The target is a TfoX N-terminal domain-containing protein from Myxococcia.

Target sequence: MERPSPETVAYYESALPDDPRSKPGQMFGHPCAYVNGNMFFGTFAQTVVARVGTERADELAAQDLRVFVPMSGRVWKEYVQVDRDEVPVERLRVLALEALEHTASLPPKAKKKAATKKAATKKAATKKAATKR

Starting nanobody, numbered sequentially along the chain: QVQLVETGGGLVQAGGSLRLSCAASGNTANIYLYGWYRQAPGKQRELVAAILDTGSTVYADSVQGRFTISRDNAKNAVYLQMNSLTPEDTAVYFCNARARLSSGSSRYADYWGQGTQVTVSS

The predicted pose of the binder on its target:
């Protein structure tokens, strides 16, 4: 799995909501954010993904974004995938707020299932680990 | 079924300030996000600022540090304090509210006010 570039991480981080419910995490060493144990916003390779719910994801994919397909042929229905070159950061910021609100409305999850064997390498694997203040 | 009414627009000299207000009425209980957008002649509508019901905010880079979005939940109102205005801020400013269509749905409705003109003279 390709690591996000520093530019992708900066794009993602500039749009992270400053909200006390947002908790940092990782998914296979990729920076992401959780609310109530559910991932709502994160990096995947050189893209950003946002959990907006199935109906909203379908609407956005019909317009100008795309559904998220992280594995061979497996669609994560509630997510959209965003290319940095195609989406201005201001739009990403509103999308991140939308994703936070949607995902915060879901039943809480125990965060243990979101943890991966790579959770301990967050700071060593990305430039952002050095600025996690 | 949400109505939004903007007030506070007008003519102001460069360097001046204005405060926009947006009053929401109707079925406001499902509103989770308010925003201010603006549209100058010949341009597309663009984000200015947005605020969640929990108080978290985002801003366009062009207004960061000069504009402040805020809300008063008791009054169902959202505000935009605009300082250090320049002629490039001249636009019609629209209040936006995003509401869930029903409890538990990921579907949303966007509601828009009619807009209020802000004109910044040099």
């Amino acid at each position: 799995m390709e690591r996000p570039s520093p530019e992708t991480v900066a794009y993602y981080e500039s749009a992270l909501p400053d909200d006390p419910r947002s908790k940092p995490g990782q998914m296979f060493g990729h920076p992401c954010a959780y609310v109530n144990g559910n991932m709502f916003f994160g990096t995947f390779a050189q893209t950003v993904v946002a959990r907006v719910g199935t109906e909203r994801a379908d609407e956005l994919a019909a317009q100008d974004l795309r559904v998220f397909v992280p594995m061979s042929g497996r669609v994560w229905k509630e997510y959209v995938q965003v290319d940095r070159d195609e989406v201005p950061v201001e739009r990403l910021r509103v999308l991140a707020l939308e994703a936070l609100e949607h995902t915060a409305s879901l039943p809480p999850k125990a965060k243990k299932k979101a943890a991966t064997k790579k959770a301990a390498t967050k700071k060593a694997a990305t430039k952002k680990a050095a600025t996690k203040r | 079924q949400v109505q939004l009414v903007e007030t506070g627009g007008g003519l102001v000299q460069a360097g001046g300030s204005l405060r926009l207000s947006c009053a929401a009425s109707g079925n406001t209980a499902n509103i989770y996000l308010y925003g201010w957008y603006r549209q100058a002649p010949g341009k597309q509508r663009e984000l200015v600022a947005a605020i969640l019901d929990t108080g978290s905010t985002v801003y366009a880079d062009s207004v960061q540090g000069r504009f402040t979005i805020s809300r008063d939940n008791a009054k169902n109102a959202v505000y935009l304090q605009m300082n250090s205005l320049t002629p490039e801020d001249t636009a019609v400013y629209f209040c936006n509210a995003r509401a869930r269509l029903s409890s538990g749905s990921s579907r949303y409705a966007d509601y828009w006010g009619q807009g209020t003109q802000v004109t910044v003279s040099s």

All structures and binding effects are computational predictions that experiments would have to confirm.

The first round tests L33Y in CDR1, and the predicted result is a large reduction in binding. L33 only grazes target V94 and L97, and with tyrosine there the complex has no reliable pose. The sparse original contacts do not explain so large an effect, and the starting design remains the parent sequence.

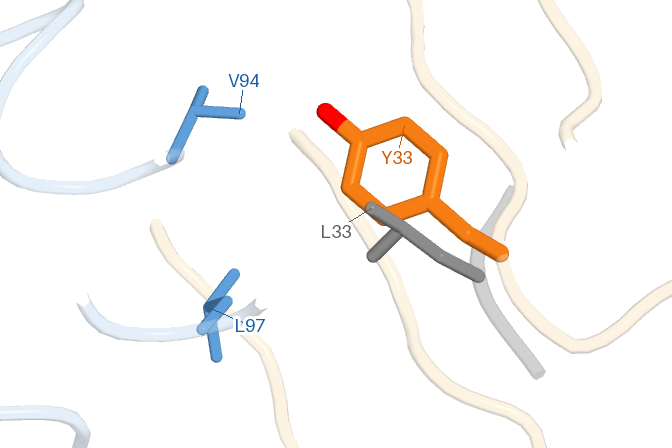
L33Y beside target V94 and L97, with the old side chain in gray, the new one in orange and target residues in blue. The close-ups each come from a single predicted structure, whose polar contacts are dashed; a bond that most other predictions lack is treated as absent in the text.

If L52F is made in CDR2, predicted binding is far better. The leucine lies against target L97, L100 and E101, whereas the phenylalanine covers V94, L97 and E98. Binder Y32 trades its contact with target E101 for a hydrogen bond to E98, and binder S56 settles against L97. The broad ring probably suits this partly hydrophobic helix face well enough to outweigh the loss of binder T54's hydrogen bond to target R21 and binder L47's contact with V94. L52F enters the parent sequence.

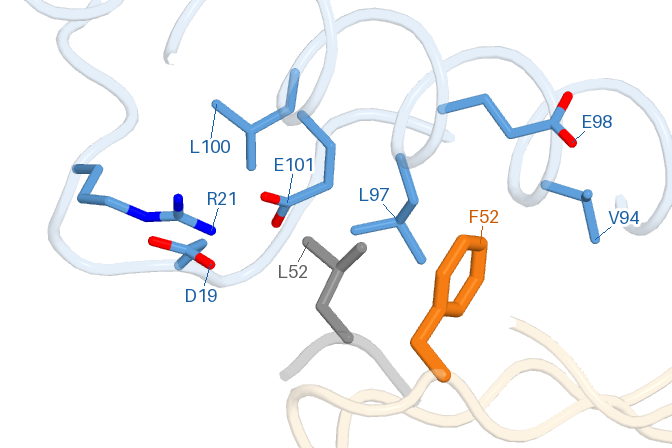
L52F with target V94, L97, E98, L100 and E101, along with D19 and R21.

If this new parent takes on L33Y, its engagement with the target is expected to be severely impaired. L33 now lightly touches target V94 and E98, and the tyrosine variant again cannot be placed with confidence. F52 alone evidently does not make the replacement tolerable, and it is dropped.

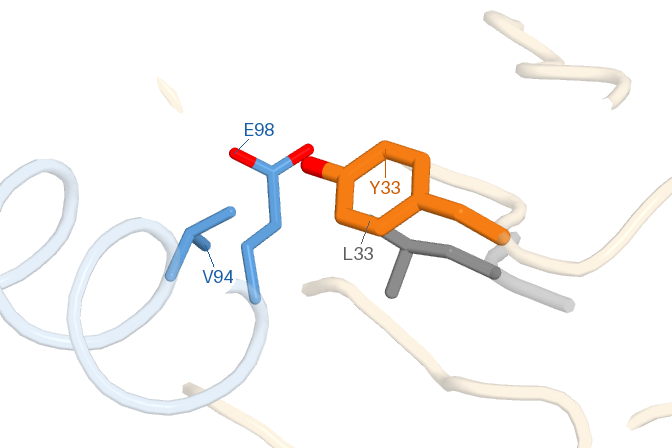
L33Y beside target V94 and E98.

With T54V/S56G/Y108W present, the binder's modelled hold loosens greatly. In the parent, T54 brushes target E101, S56 rests on target L97, and Y108 in CDR3 lies against target R56. The set removes hydroxyl groups, adds flexibility to CDR2 and enlarges the CDR3 ring. No dependable pose results, and the loss cannot be assigned to any one replacement.

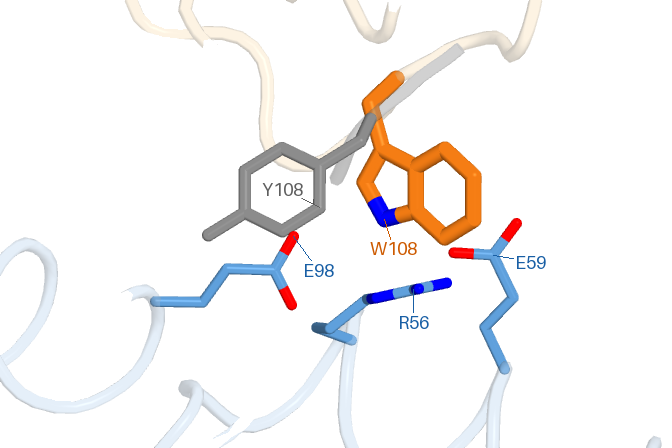
Y108W laid onto the earlier design's pose, with target R56, E59 and E98.

The Y108N variant outperforms the parent sequence in predicted binding. Where the tyrosine leaned on target R56, the asparagine forms a backbone hydrogen bond to target E59. Its neighbors also gain: binder S106 hydrogen-bonds to the backbone of target E55 and R56, and the backbone of binder R107 bonds to E55. These bonds rely on main-chain atoms, which suggests that the smaller residue helps by letting the loop sit better against the helix. Y108N is carried forward.

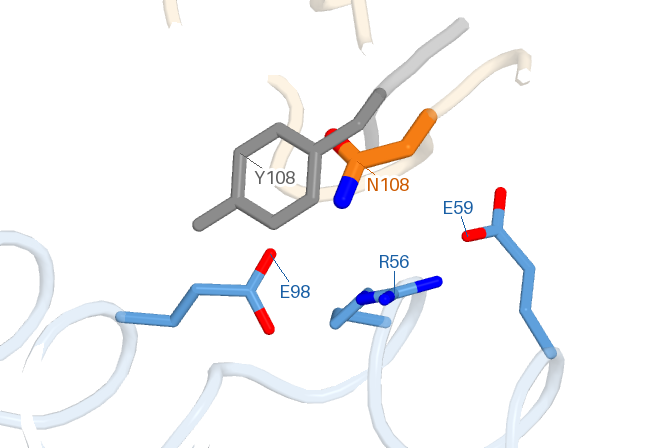
Y108N with target R56, E59 and E98.

L101Y, in CDR3, rates as a heavy loss for predicted binding. The leucine has no stable contact, and the tyrosine only skims target E55 and E59. Meanwhile binder S105 loses its hydrogen bond to E55, and S106 loses its bonds to the target backbone. In this background the ring appears to disturb the loop without gaining a foothold of its own, and the parent is unchanged.

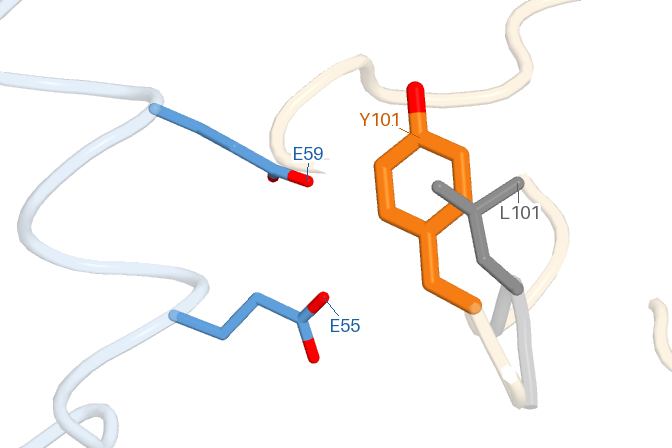
L101Y near target E55 and E59.

The next round examines S106G, and the prediction is sharply reduced binding. The serine sits against target G53 and hydrogen-bonds to the backbone of E55 and R56, while glycine makes only glancing contact with E55 and E59. The bonds from binder S105 and R107 to E55 also disappear. The serine hydroxyl probably anchors this stretch of CDR3, which glycine would also make more flexible. S106 is retained.

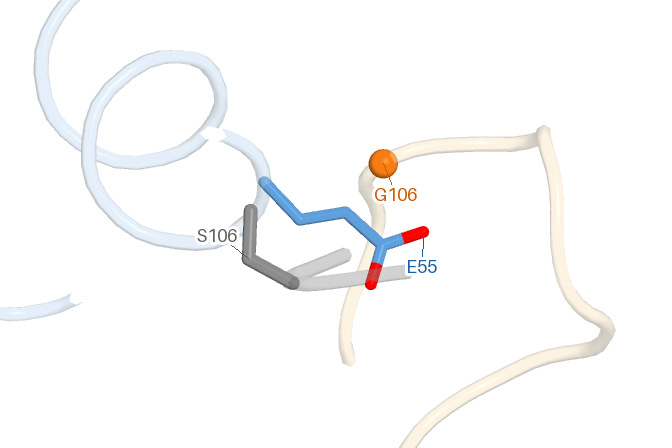
S106G near target E55, with the old binder laid onto the new pose.

If I31V/T57M/Y59L is introduced, binding is likely to be better. Binder position 31 has no lasting contact before or after, and M57 gives up the threonine's faint touch on target L97. Binder Y59 only grazes target E90 and R93, whereas L59 makes a backbone hydrogen bond to R93. That bond may contribute, but it needs no particular side chain, and the starting design made it with tyrosine. The contacts thus explain little, and all three replacements join the parent without individual credit.

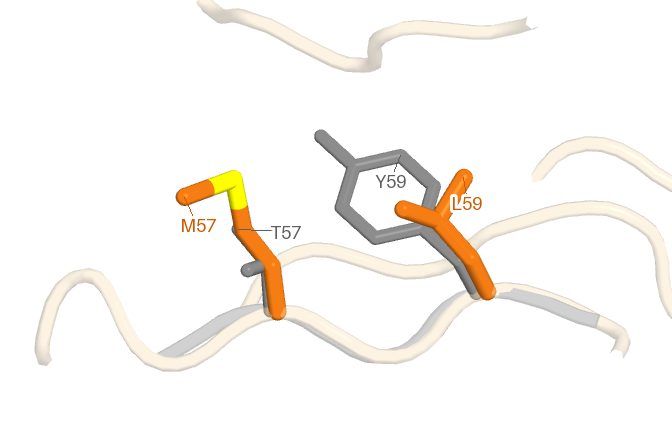
Y59L and T57M, with no target residue close enough to be drawn.

If the binder takes on S56M/S106Y/R107Y, its predicted engagement is badly impaired, and no credible pose emerges. In the parent, S56 touches target L97, S106 bonds to the target backbone, and R107 lies along target E55 and E59. Bulk in place of the serines and the loss of a positive charge beside the glutamates are both plausible causes, but this round does not separate them.

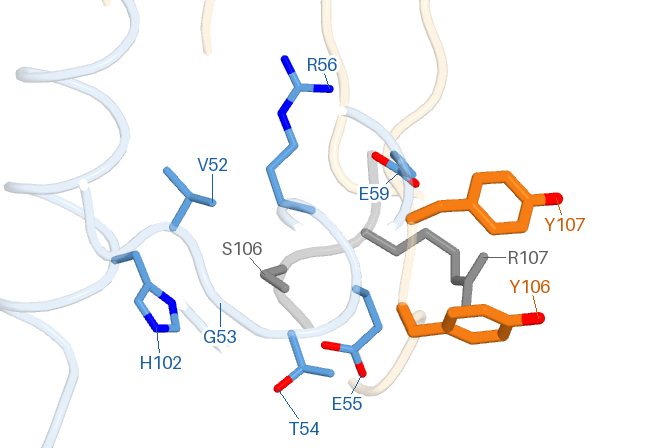
S106Y and R107Y laid onto the earlier design's pose, with target residues including G53, E55, R56 and E59.

With S56Y alone, the hold on the target is expected to loosen drastically. The serine fits against target L97, whereas the tyrosine variant has no well-defined binding pose. This CDR2 site may lack room for a ring, although the contacts do not establish that. The parent keeps its serine.

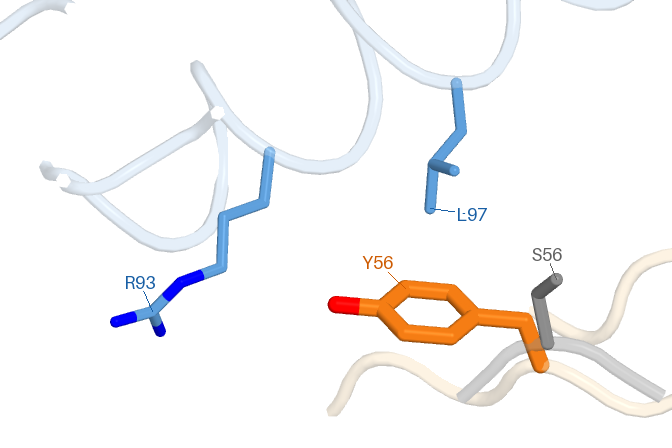
S56Y with target R93 and L97.

The F52E/R107K/N108Y variant falls far below the parent sequence in predicted binding and yields no trustworthy pose. It replaces the ring covering target V94, L97 and E98 with a carboxylate, shortens the basic side chain beside target E55 and E59, and reverses the earlier change at binder position 108. A negative charge between hydrophobic residues and a glutamate is a likely liability, though it is not tested alone.

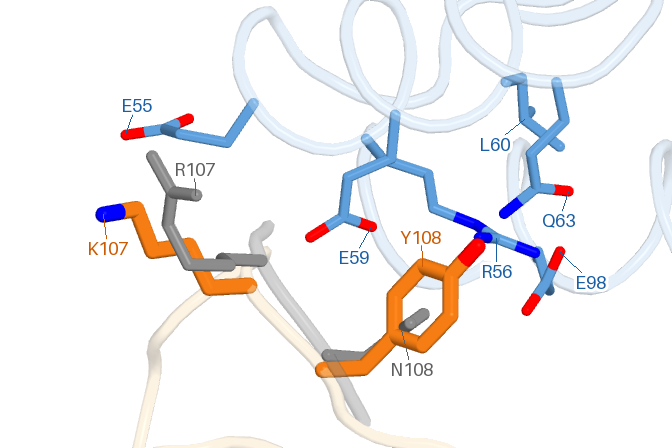
N108Y and R107K laid onto the earlier design's pose, with target residues including E55, R56 and E59.

Y32L/S56K/R98G counts as a major loss for modelled binding. L32 contacts target E98 and E101 but cannot make the tyrosine's hydrogen bond to E98. K56 stays against target L97 and reaches the backbone of target D18. G98 gives up the arginine's salt bridge to target E98, along with its unfavorable proximity to target R56. Binder D110 pairs with R56 but also nears the like-charged target E59, and the L59 bond to target R93 is lost. Leaving E98 without its polar partners may be the main cost, though no replacement is isolated.

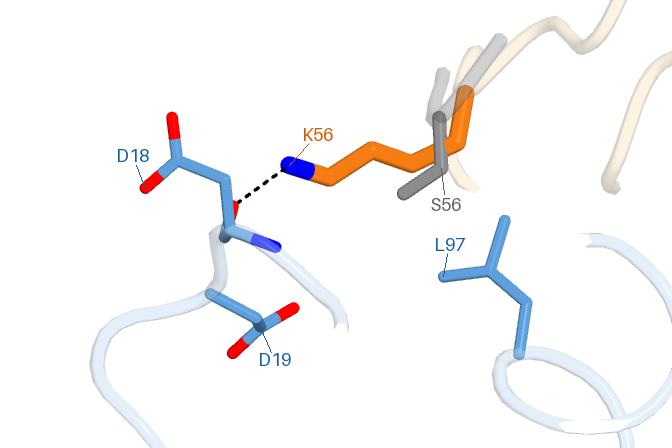
S56K with target D18, D19 and L97.

L33Y is next tested on the current parent, and the predicted call is reduced binding. This time the variant has a defined pose, with the tyrosine resting on target V94, where the leucine only brushed V94 and E98. However, its hydroxyl gains no hydrogen bond, and binder L59 loses its backbone bond to target R93. The added packing seems insufficient compensation, and the parent stands.

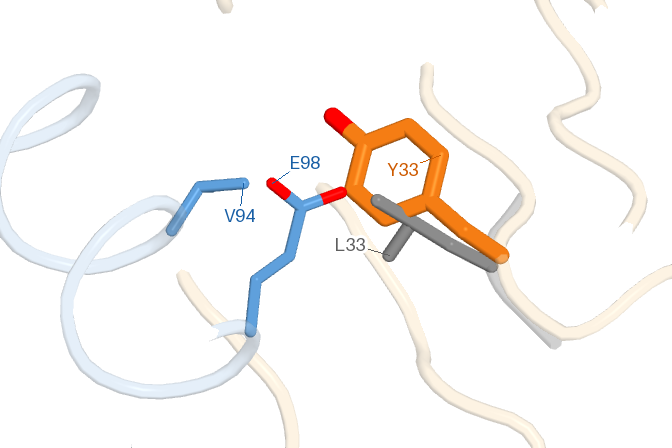
L33Y with target V94 and E98.

If Y32L/L33Y/L101Y is made, predicted binding is better. L32 contacts target E101, leaving the E98 site that Y32 held, while Y33 lies across target V94 and E98 and hydrogen-bonds to E98. Y101 now rests on target E55 and R56 and hydrogen-bonds to E59. Binder R98 switches its salt bridge from target E98 to E59, and the L59 bond to target R93 is lost.

Each tyrosine was unfavorable alone, so the replacements appear to depend on their context. One reading is that removing Y32 frees target E98 for Y33 while CDR3 reorganizes around E59. The set becomes the parent sequence.

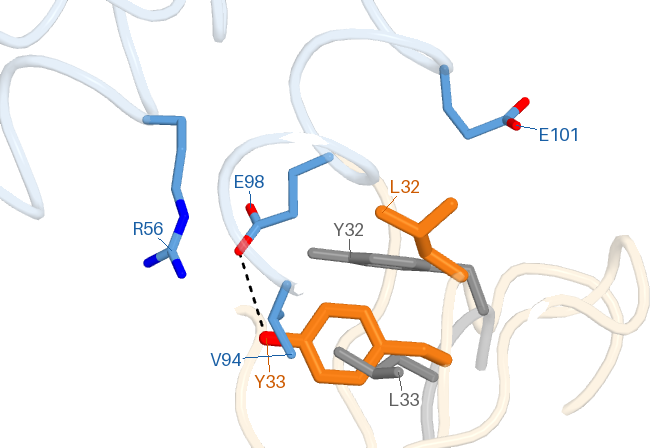
L33Y and Y32L with target R56, V94, E98 and E101.

If the binder takes on F52V, its computed engagement is severely impaired, with no reliable pose. Valine is hydrophobic but probably too short to span target V94, L97 and E98 as phenylalanine does. Together with the earlier gain over leucine, this suggests that the site needs a large, flat surface. F52 is retained.

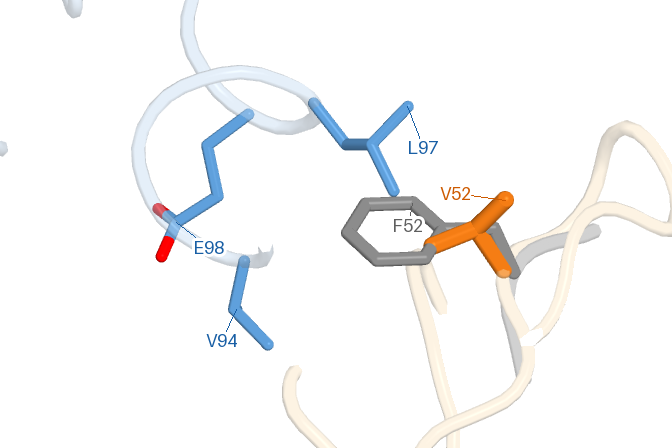
F52V laid onto the earlier design's pose, with target V94, L97 and E98.

The best design carries I31V/Y32L/L33Y/L52F/T57M/Y59L/L101Y/Y108N. It has a confidently modelled interface and is predicted to bind far better than the starting nanobody.

Final sequence: QVQLVETGGGLVQAGGSLRLSCAASGNTANVLYYGWYRQAPGKQRELVAAIFDTGSMVLADSVQGRFTISRDNAKNAVYLQMNSLTPEDTAVYFCNARARYSSGSSRNADYWGQGTQVTVSS

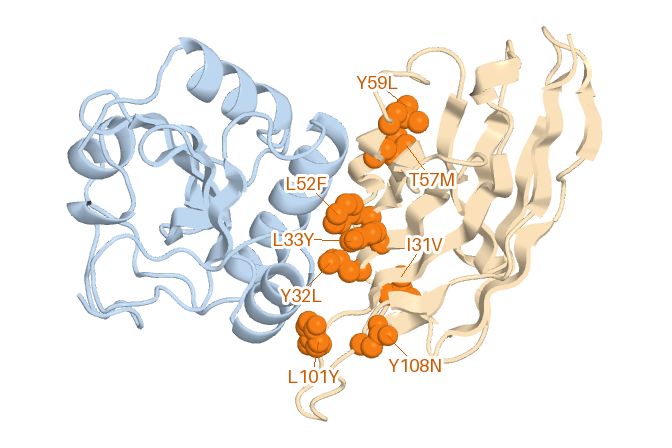
The final complex, with the target in pale blue, the binder in pale orange and side chains that differ from the start as orange spheres.

The predictions favor a binder that covers two helical patches on this target. On the patch from target E90 to E101, they favor an aromatic ring at binder position 52 over V94, L97 and E98, with serine at 56 beside L97. Binder Y33 supplies a hydrogen bond to E98, and L32 contacts E101. At the other end, binder L47, V58 and A60 pack around E90, while D61 forms a salt bridge with R93.

On the patch formed by target E55, R56 and E59, the favored arrangement combines packing and a hydrogen bond from binder Y101 with a salt bridge from binder R98 to E59. Serine at binder position 106 and asparagine at 108 are preferred in earlier backgrounds, although neither keeps a steady contact in the final model.

The predictions argue against shrinking F52, placing a ring at 56, putting glycine at 106, or adding Y33 or Y101 singly, since these tyrosines help only in combination with each other and L32. Like charges remain close between binder D61 and target E90, binder R98 and target R56, and binder D110 and target E59, and the value of relieving them individually is untested.